Substitutions in a minibinder against a KTSC domain-containing protein

The target is a KTSC domain-containing protein.

Target sequence: MRTATFDYTEMAVVDSSFIDAVYYNTGTSELAVSMLNGDTHFYADVPARVFYDMVDGPSAGAAYNREVKDQYTNIAGGPVHEVQFVEHEVGVTKRFNVKAVVEFQQWFDAESAADAARQMEKYMAPNYGSVSITEVKEVG

Starting binder sequence: GPPVRNPDGKIGLTMRLEAEVTVDGNDPEARRLVREFNAAMREYRRLRRAGASPDAVRRAVDRVMRIMRQLQAVARRQ

This is the structural model for those sequences.
């Protein structure tokens, strides 16, 4: 009998009627979804956003059905019954690609969008490095 | 009528930050920082979903970016 092995960098136990836990490897972009019935499904090329939607969202099951099931290549071609989950350890020659995409809002006491952008560049961009403006809102 | 200038002077900007690094998973410091990054990212996403205040979201962003800079420093030493 063979036990499949899945190396992960992050996992969470979720509250779901059919999912037990989700495991993700930020270095390989592989996702494992462990079901309450004992089966585990493996998926390739899954963006980290998809993992976090399951973990942080209101329903891991709904997120799975919406964003994962039938959306990504199932690595094993079907469920795997016995899986050894291994946190990434010293001596494994895997590379982690880590990407942050984050947004936040700030209100500026400014006369115009151009004035607000100048204030952002002067006071905030030095602390954050590369910053882009994706939305402008005016109050008044 | 003519266009009206915004007399109250408040302008809201949504700022987007993107950063990326690749690190060697054999380095225990890199693995620890990746775990911390993932935790910080989870907290950031939780606050966004919960509609947390702009200040709370900004603090979470600062933590994510601090850990990202630490990962980038580790990558440069590898």

All structures and binding effects here are computed predictions, not measurements.

1. Q: True or false: with R48->S + V64->Y + L71->F, the binder binds less well than the starting design, our first template. A: True, predicted binding is far weaker. In the template, R48 forms a salt bridge with target E103, V64 grazes target A100 and V102, and L71 rests on target V98. The candidate cannot be placed reliably, so its contacts are unknown. The lost charge or crowding by two aromatic rings could be responsible.

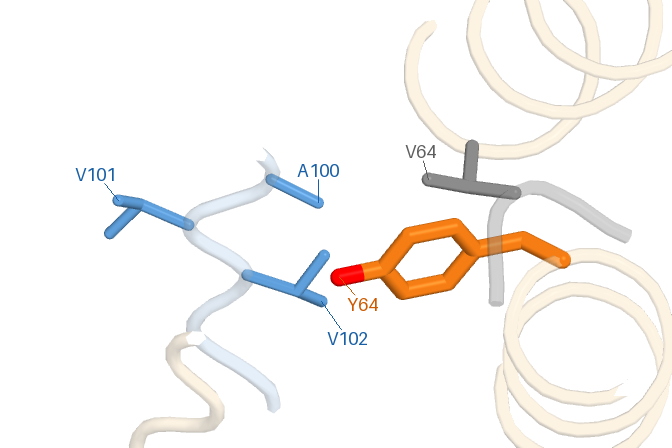
V64->Y, with the old side chain in gray, the new one in orange, and target A100, V101 and V102 in blue. In every panel, a dashed line is a polar contact in that particular model; the text follows the consensus of the predictions, so the two can differ.

2. Q: Would M41->E leave the binder binding any differently from the template? A: No, the prediction is essentially the same. Helical M41 lies against target V102, while glutamate finds no steady partner. That hydrophobic contact seems dispensable, but with nothing gained, M41 stays.

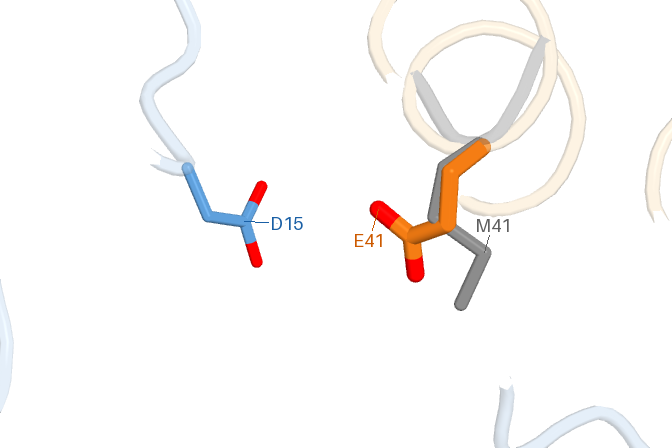
M41->E, shown with target D15.

3. Q: Is my colleague right that the D24->W candidate binds more poorly than the template? A: No, predicted binding is comparable. D24, at the end of the binder's strand, only brushes target K94, whereas tryptophan lies against target K94 and R95. The added contact with these flexible, charged residues brings no evident benefit, and D24 stays.

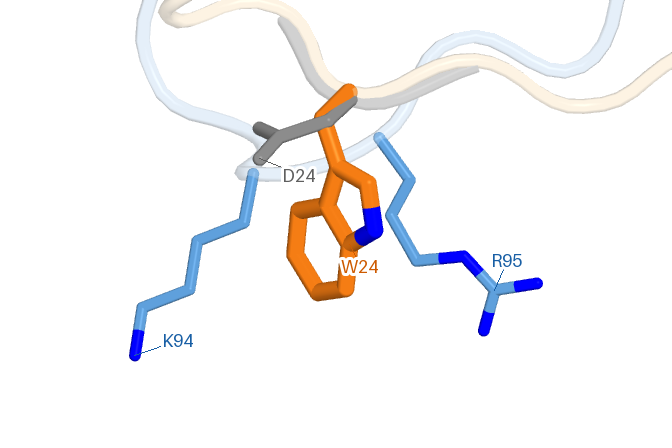
D24->W, shown with target K94 and R95.

4. Q: Does the R16->N candidate show enhanced affinity over the template? A: No, modelled affinity is comparable. This strand position gives up a salt bridge with target E103 and gains a hydrogen bond to target E135. Its backbone pairing moves from target S132 to T134 and E135, and that of binder G12 from target K137 to V139. Gains and losses may cancel, and the template stands.

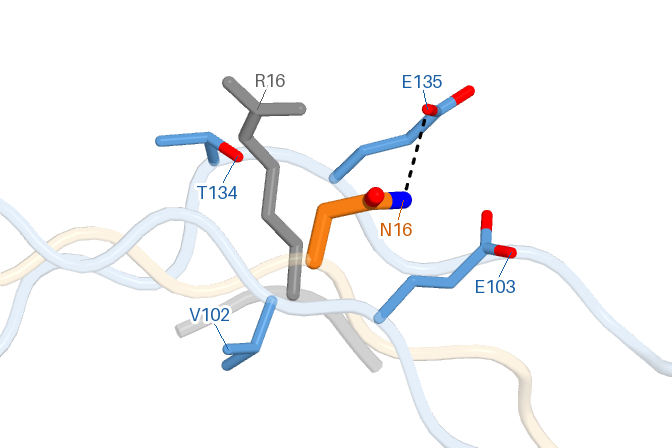
R16->N, shown with target V102, E103, T134 and E135.

5. Q: How is the thermodynamic favourability of binding affected by L17->F + G25->T + N38->V? A: It is predicted to go down. In the strand, F17 keeps leucine's backbone bond to target V102 but loses the side-chain contact. T25 reaches target F96, which binder V23 no longer touches. Position 38 trades a hydrogen bond to target E10 for contact with target M11 and V13. Disturbed packing along the strand may outweigh the additions, though no single substitution can be blamed.

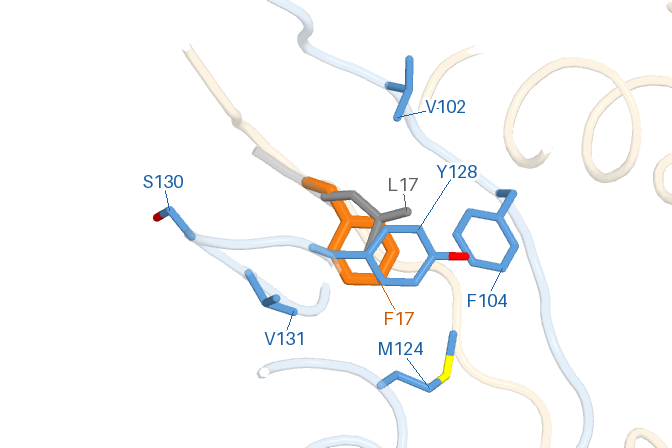
L17->F, shown with target V102, F104, Y128 and V131.

6. Q: Is the R58->N candidate a weaker or stronger partner for the target than the template? A: Apparently neither, as modelled. Both side chains reach target F104 from the binder's second helix, and a hydrogen bond to target Q106 gives way to one with the backbone of target Q105. The shorter polar residue seems to do similar work. R58 stays.

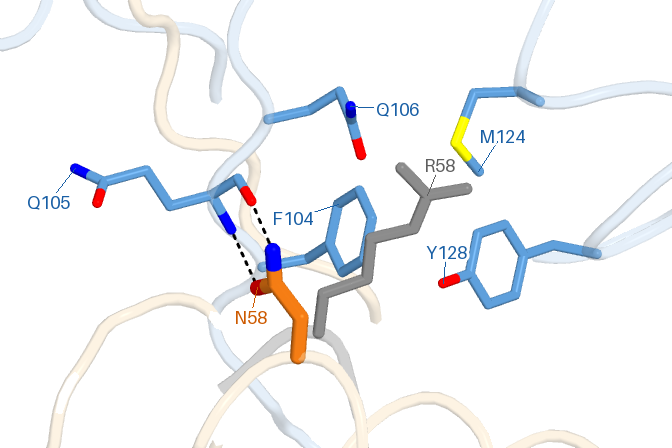
R58->N, shown with target F104, Q105 and Q106.

7. Q: True or false: with M15->V, the binder no longer binds as well as the template. A: False, it is predicted to bind better. M15 reaches from the strand to target F104, Q106, F108, M120, M124 and V131. Valine touches only F104 and M120 of these, and keeps the backbone bond to F104. The pose shifts, pairing binder G12, T14 and R16 with target V139, K137 and T134, respectively. Similar pairing brings no gain in candidate 4, so valine's compact shape and preference for strands may be what helps. This candidate becomes the template.

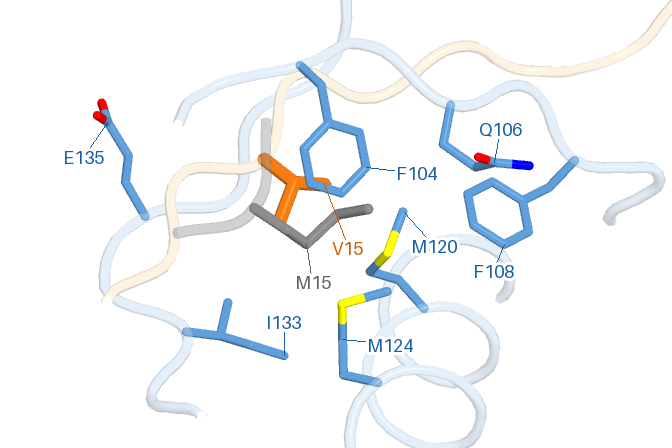
M15->V, shown with target F104, Q106, F108, M120 and M124.

8. Q: Would N6->R + I11->K + T14->L leave the binder binding any differently from the template? A: Yes, it is expected to bind more strongly. Loop position 6 still touches target W107. K11 loses isoleucine's backbone bond to target F108 and its packing around target A110, A113 and A116. L14 keeps threonine's contacts with target E103 and K137, while binder V15 exchanges target M120 for F108 and V136. These contacts do not clearly explain the gain or single out its source. All three substitutions enter the template.

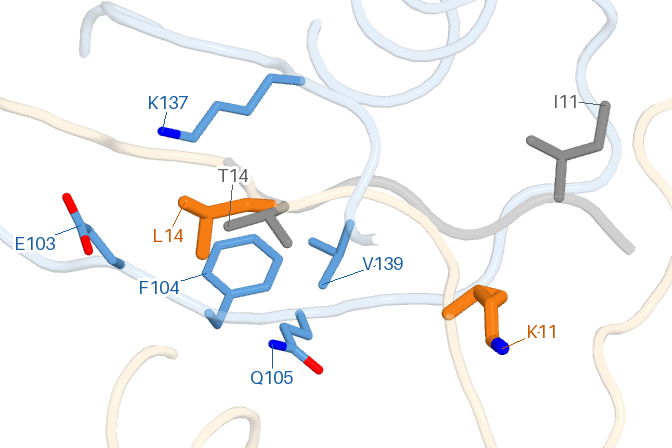
I11->K + T14->L, shown with target E103, Q105, K137 and V139.

9. Q: My colleague thinks the R45->N candidate binds more poorly than the template; do you agree? A: No, computed binding is comparable. R45, in the first helix, only skims target V13, and asparagine makes no lasting contact. Binder R48 also loses its salt bridge with target E103, which suggests that this bridge is not essential. The template is unchanged.

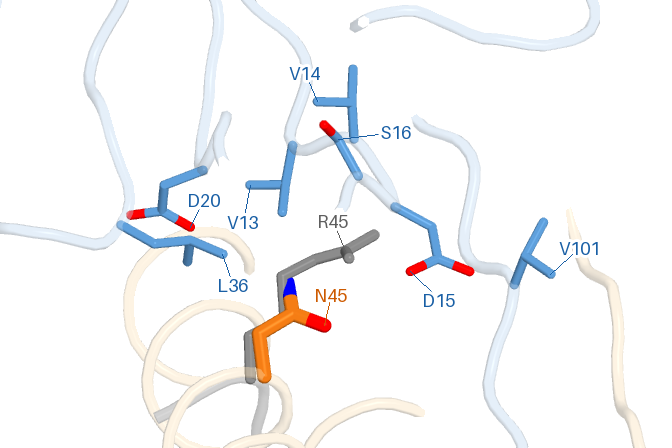
R45->N, shown with target V13, V14, D15 and S16.

10. Q: Does R16->K enhance affinity over the template? A: No, predicted affinity is comparable. Lysine preserves arginine's charge, backbone bonds and salt bridge with target E103, and adds a bridge to target E135. Elsewhere, binder E18 gains a bridge to target K99 and binder R31 loses one to target E87. As in candidate 4, position 16 seems tolerant of another polar side chain. R16 stays.

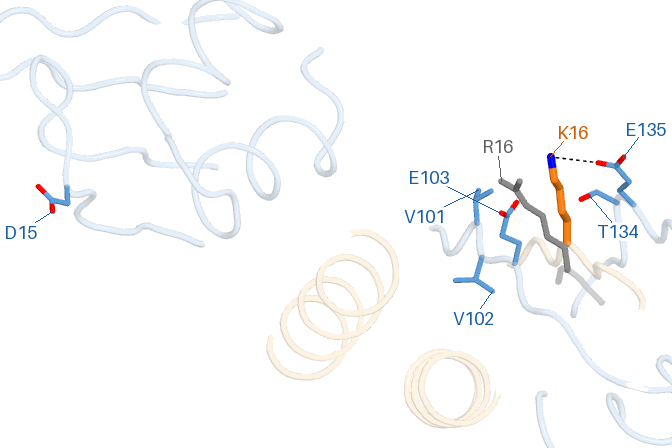
R16->K, shown with target E103, T134 and E135.

11. Q: What does R6->Y + L17->F + M65->L do to the favourability of binding? A: It is predicted to fall far below the template's. Y6 keeps the contact with target W107, F17 trades target Y128 for M120, and L65 adds target V102 to methionine's contacts. Binder V15 loses packing with target F104 and V136, and binder R58 its hydrogen bond to target Y128. A ring at 17 may disturb its neighbours, consistent with candidate 5, but neither candidate isolates it.

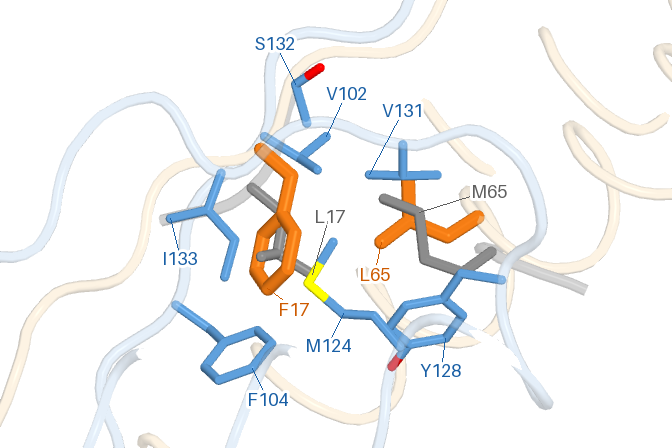
L17->F + M65->L, shown with target V102, F104, M124, Y128 and V131.

12. Q: Does K10->L make a weaker or stronger partner for the target than the template? A: Weaker, the prediction suggests. K10, in the loop before the strand, has no steady contact, while leucine settles against target W107 and F108. However, binder V15 loses target F108 and V136, and binder L17 loses target V131. The new hydrophobic contact may draw the strand out of its better fit, and K10 stays.

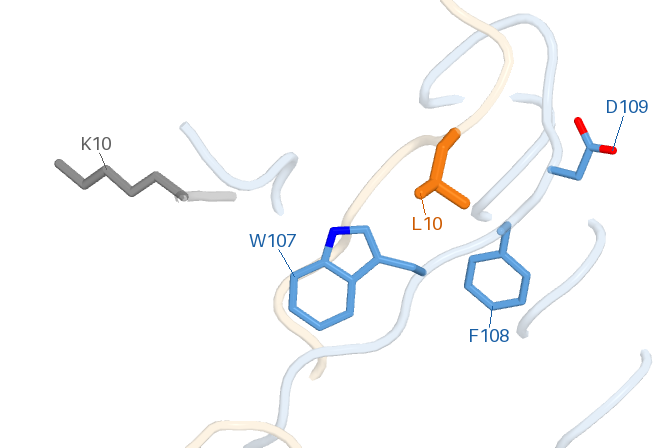
K10->L, shown with target W107, F108 and D109.

13. Q: True or false: with R69->L, the binder binds less well than the template. A: True, as modelled. R69 extends from the second helix to target loop residues Y128 and G129, of which leucine reaches only Y128. Binder V15 also loses target V136, and binder R31 its salt bridge with target E87. A long, polar side chain may suit this target loop better. R69 stays.

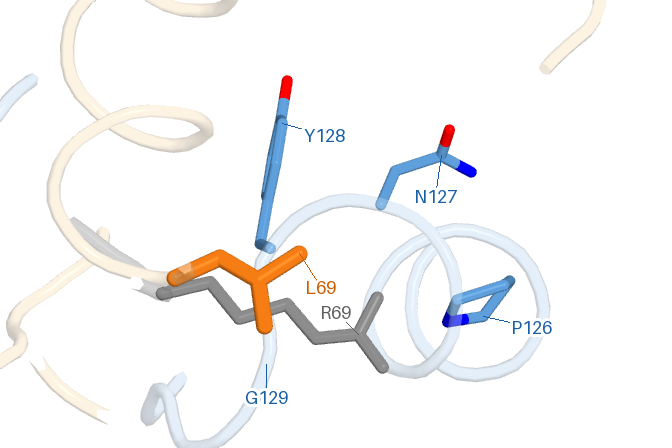
R69->L, shown with target P126, N127, Y128 and G129.

14. Q: Would M68->F change how well the template binds? A: Yes, predicted binding becomes far weaker. Helical M68 lies against target V98 and K99, whereas phenylalanine meets target V98 and A100. Binder V15 loses target F108 and V136, and binder L17 loses target V131. The rigid ring probably fits less easily than flexible methionine, with effects that spread to the strand. M68 stays.

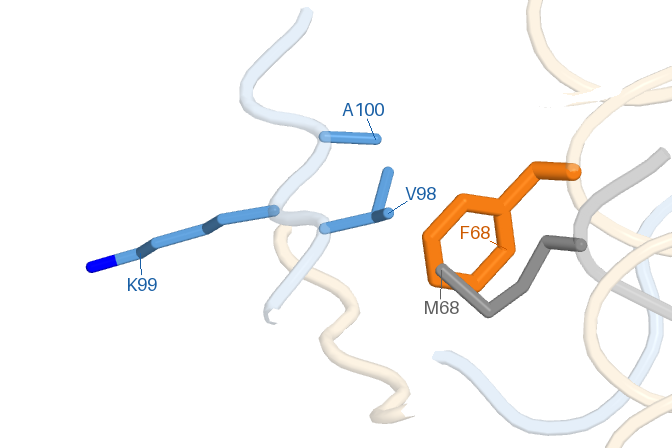
M68->F, shown with target V98, K99 and A100.

15. Q: Is it true, as my colleague thinks, that the L14->I + E20->L + M68->F candidate binds more poorly than the template? A: Yes, it is predicted to bind far more poorly. The two strand positions keep their contacts, with I14 adding target V139 and L20 adding target N97. F68 again trades target K99 for A100, and binder V15 again loses target V136. Since M68->F alone causes a large drop, it is the likeliest cause here. The other substitutions do not rescue it, and none is kept.

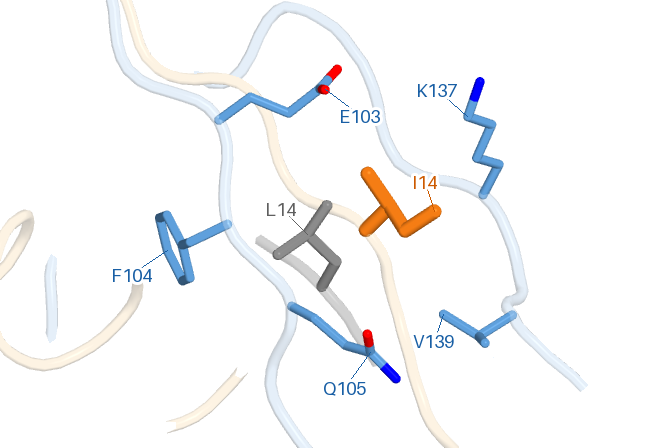
L14->I, shown with target E103, K137 and V139.

16. Q: Does the L13->F candidate show enhanced affinity over the template? A: Yes, predicted affinity is greatly enhanced. Phenylalanine keeps leucine's backbone bond to target Q106 and its contacts with target F108, V136, K137 and E138. It also reaches target A110, S112, A113 and A116, the patch vacated by I11->K. Binder R5 and K11 gain salt bridges with target E111. The ring plausibly fills a space lined by small side chains while leaving the strand paired. This candidate becomes the template.

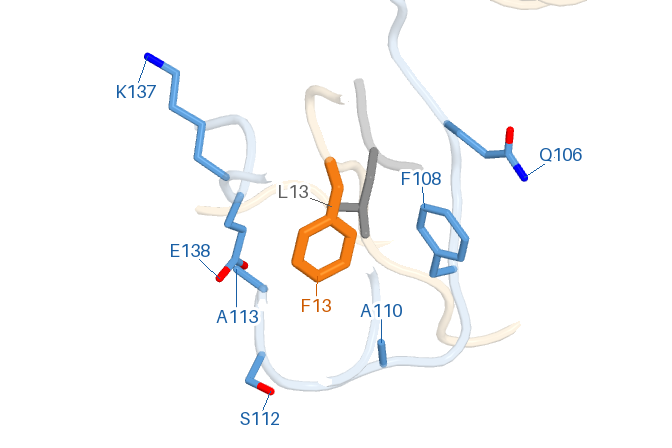
L13->F, shown with target F108, A110, S112, A113, K137 and E138.

The best design overall is candidate 16, which carries N6->R + I11->K + L13->F + T14->L + M15->V and is predicted to bind far better than the starting design.

Final binder sequence: GPPVRRPDGKKGFLVRLEAEVTVDGNDPEARRLVREFNAAMREYRRLRRAGASPDAVRRAVDRVMRIMRQLQAVARRQ

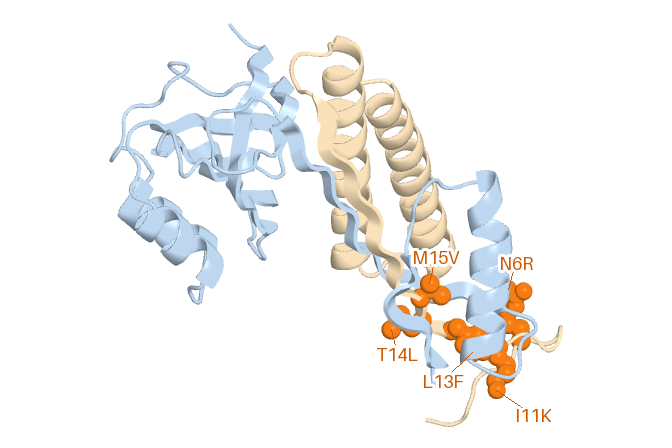
The whole final complex, with the target in pale blue, the binder in pale orange and the side chains that differ from the start as orange spheres.

The predictions favour a binder whose strand, from position 11 to 23, pairs its backbone with target F96 to F108 on one side and target S132 to V139 on the other. Its hydrophobic side chains do best when sized to their sites: aromatic F13 beside target F108 and the nearby alanines, compact V15 against target F104 and V136, and probably leucine at 17. The contact between binder V15 and target V136 disappears in each of candidates 11 to 15, so it may signal a well-seated strand. In the binder's second helix, the predictions favour flexible M68 against target V98 and K99, and long, polar R69 beside target Y128 and G129.

The single substitutions tried at binder positions 16, 24, 41, 45 and 58 make little predicted difference. The predictions argue against phenylalanine at 68 and leucine at 10 or 69. They also disfavour aromatic rings at 17, 64 and 71, though less certainly, because these appear only alongside other substitutions.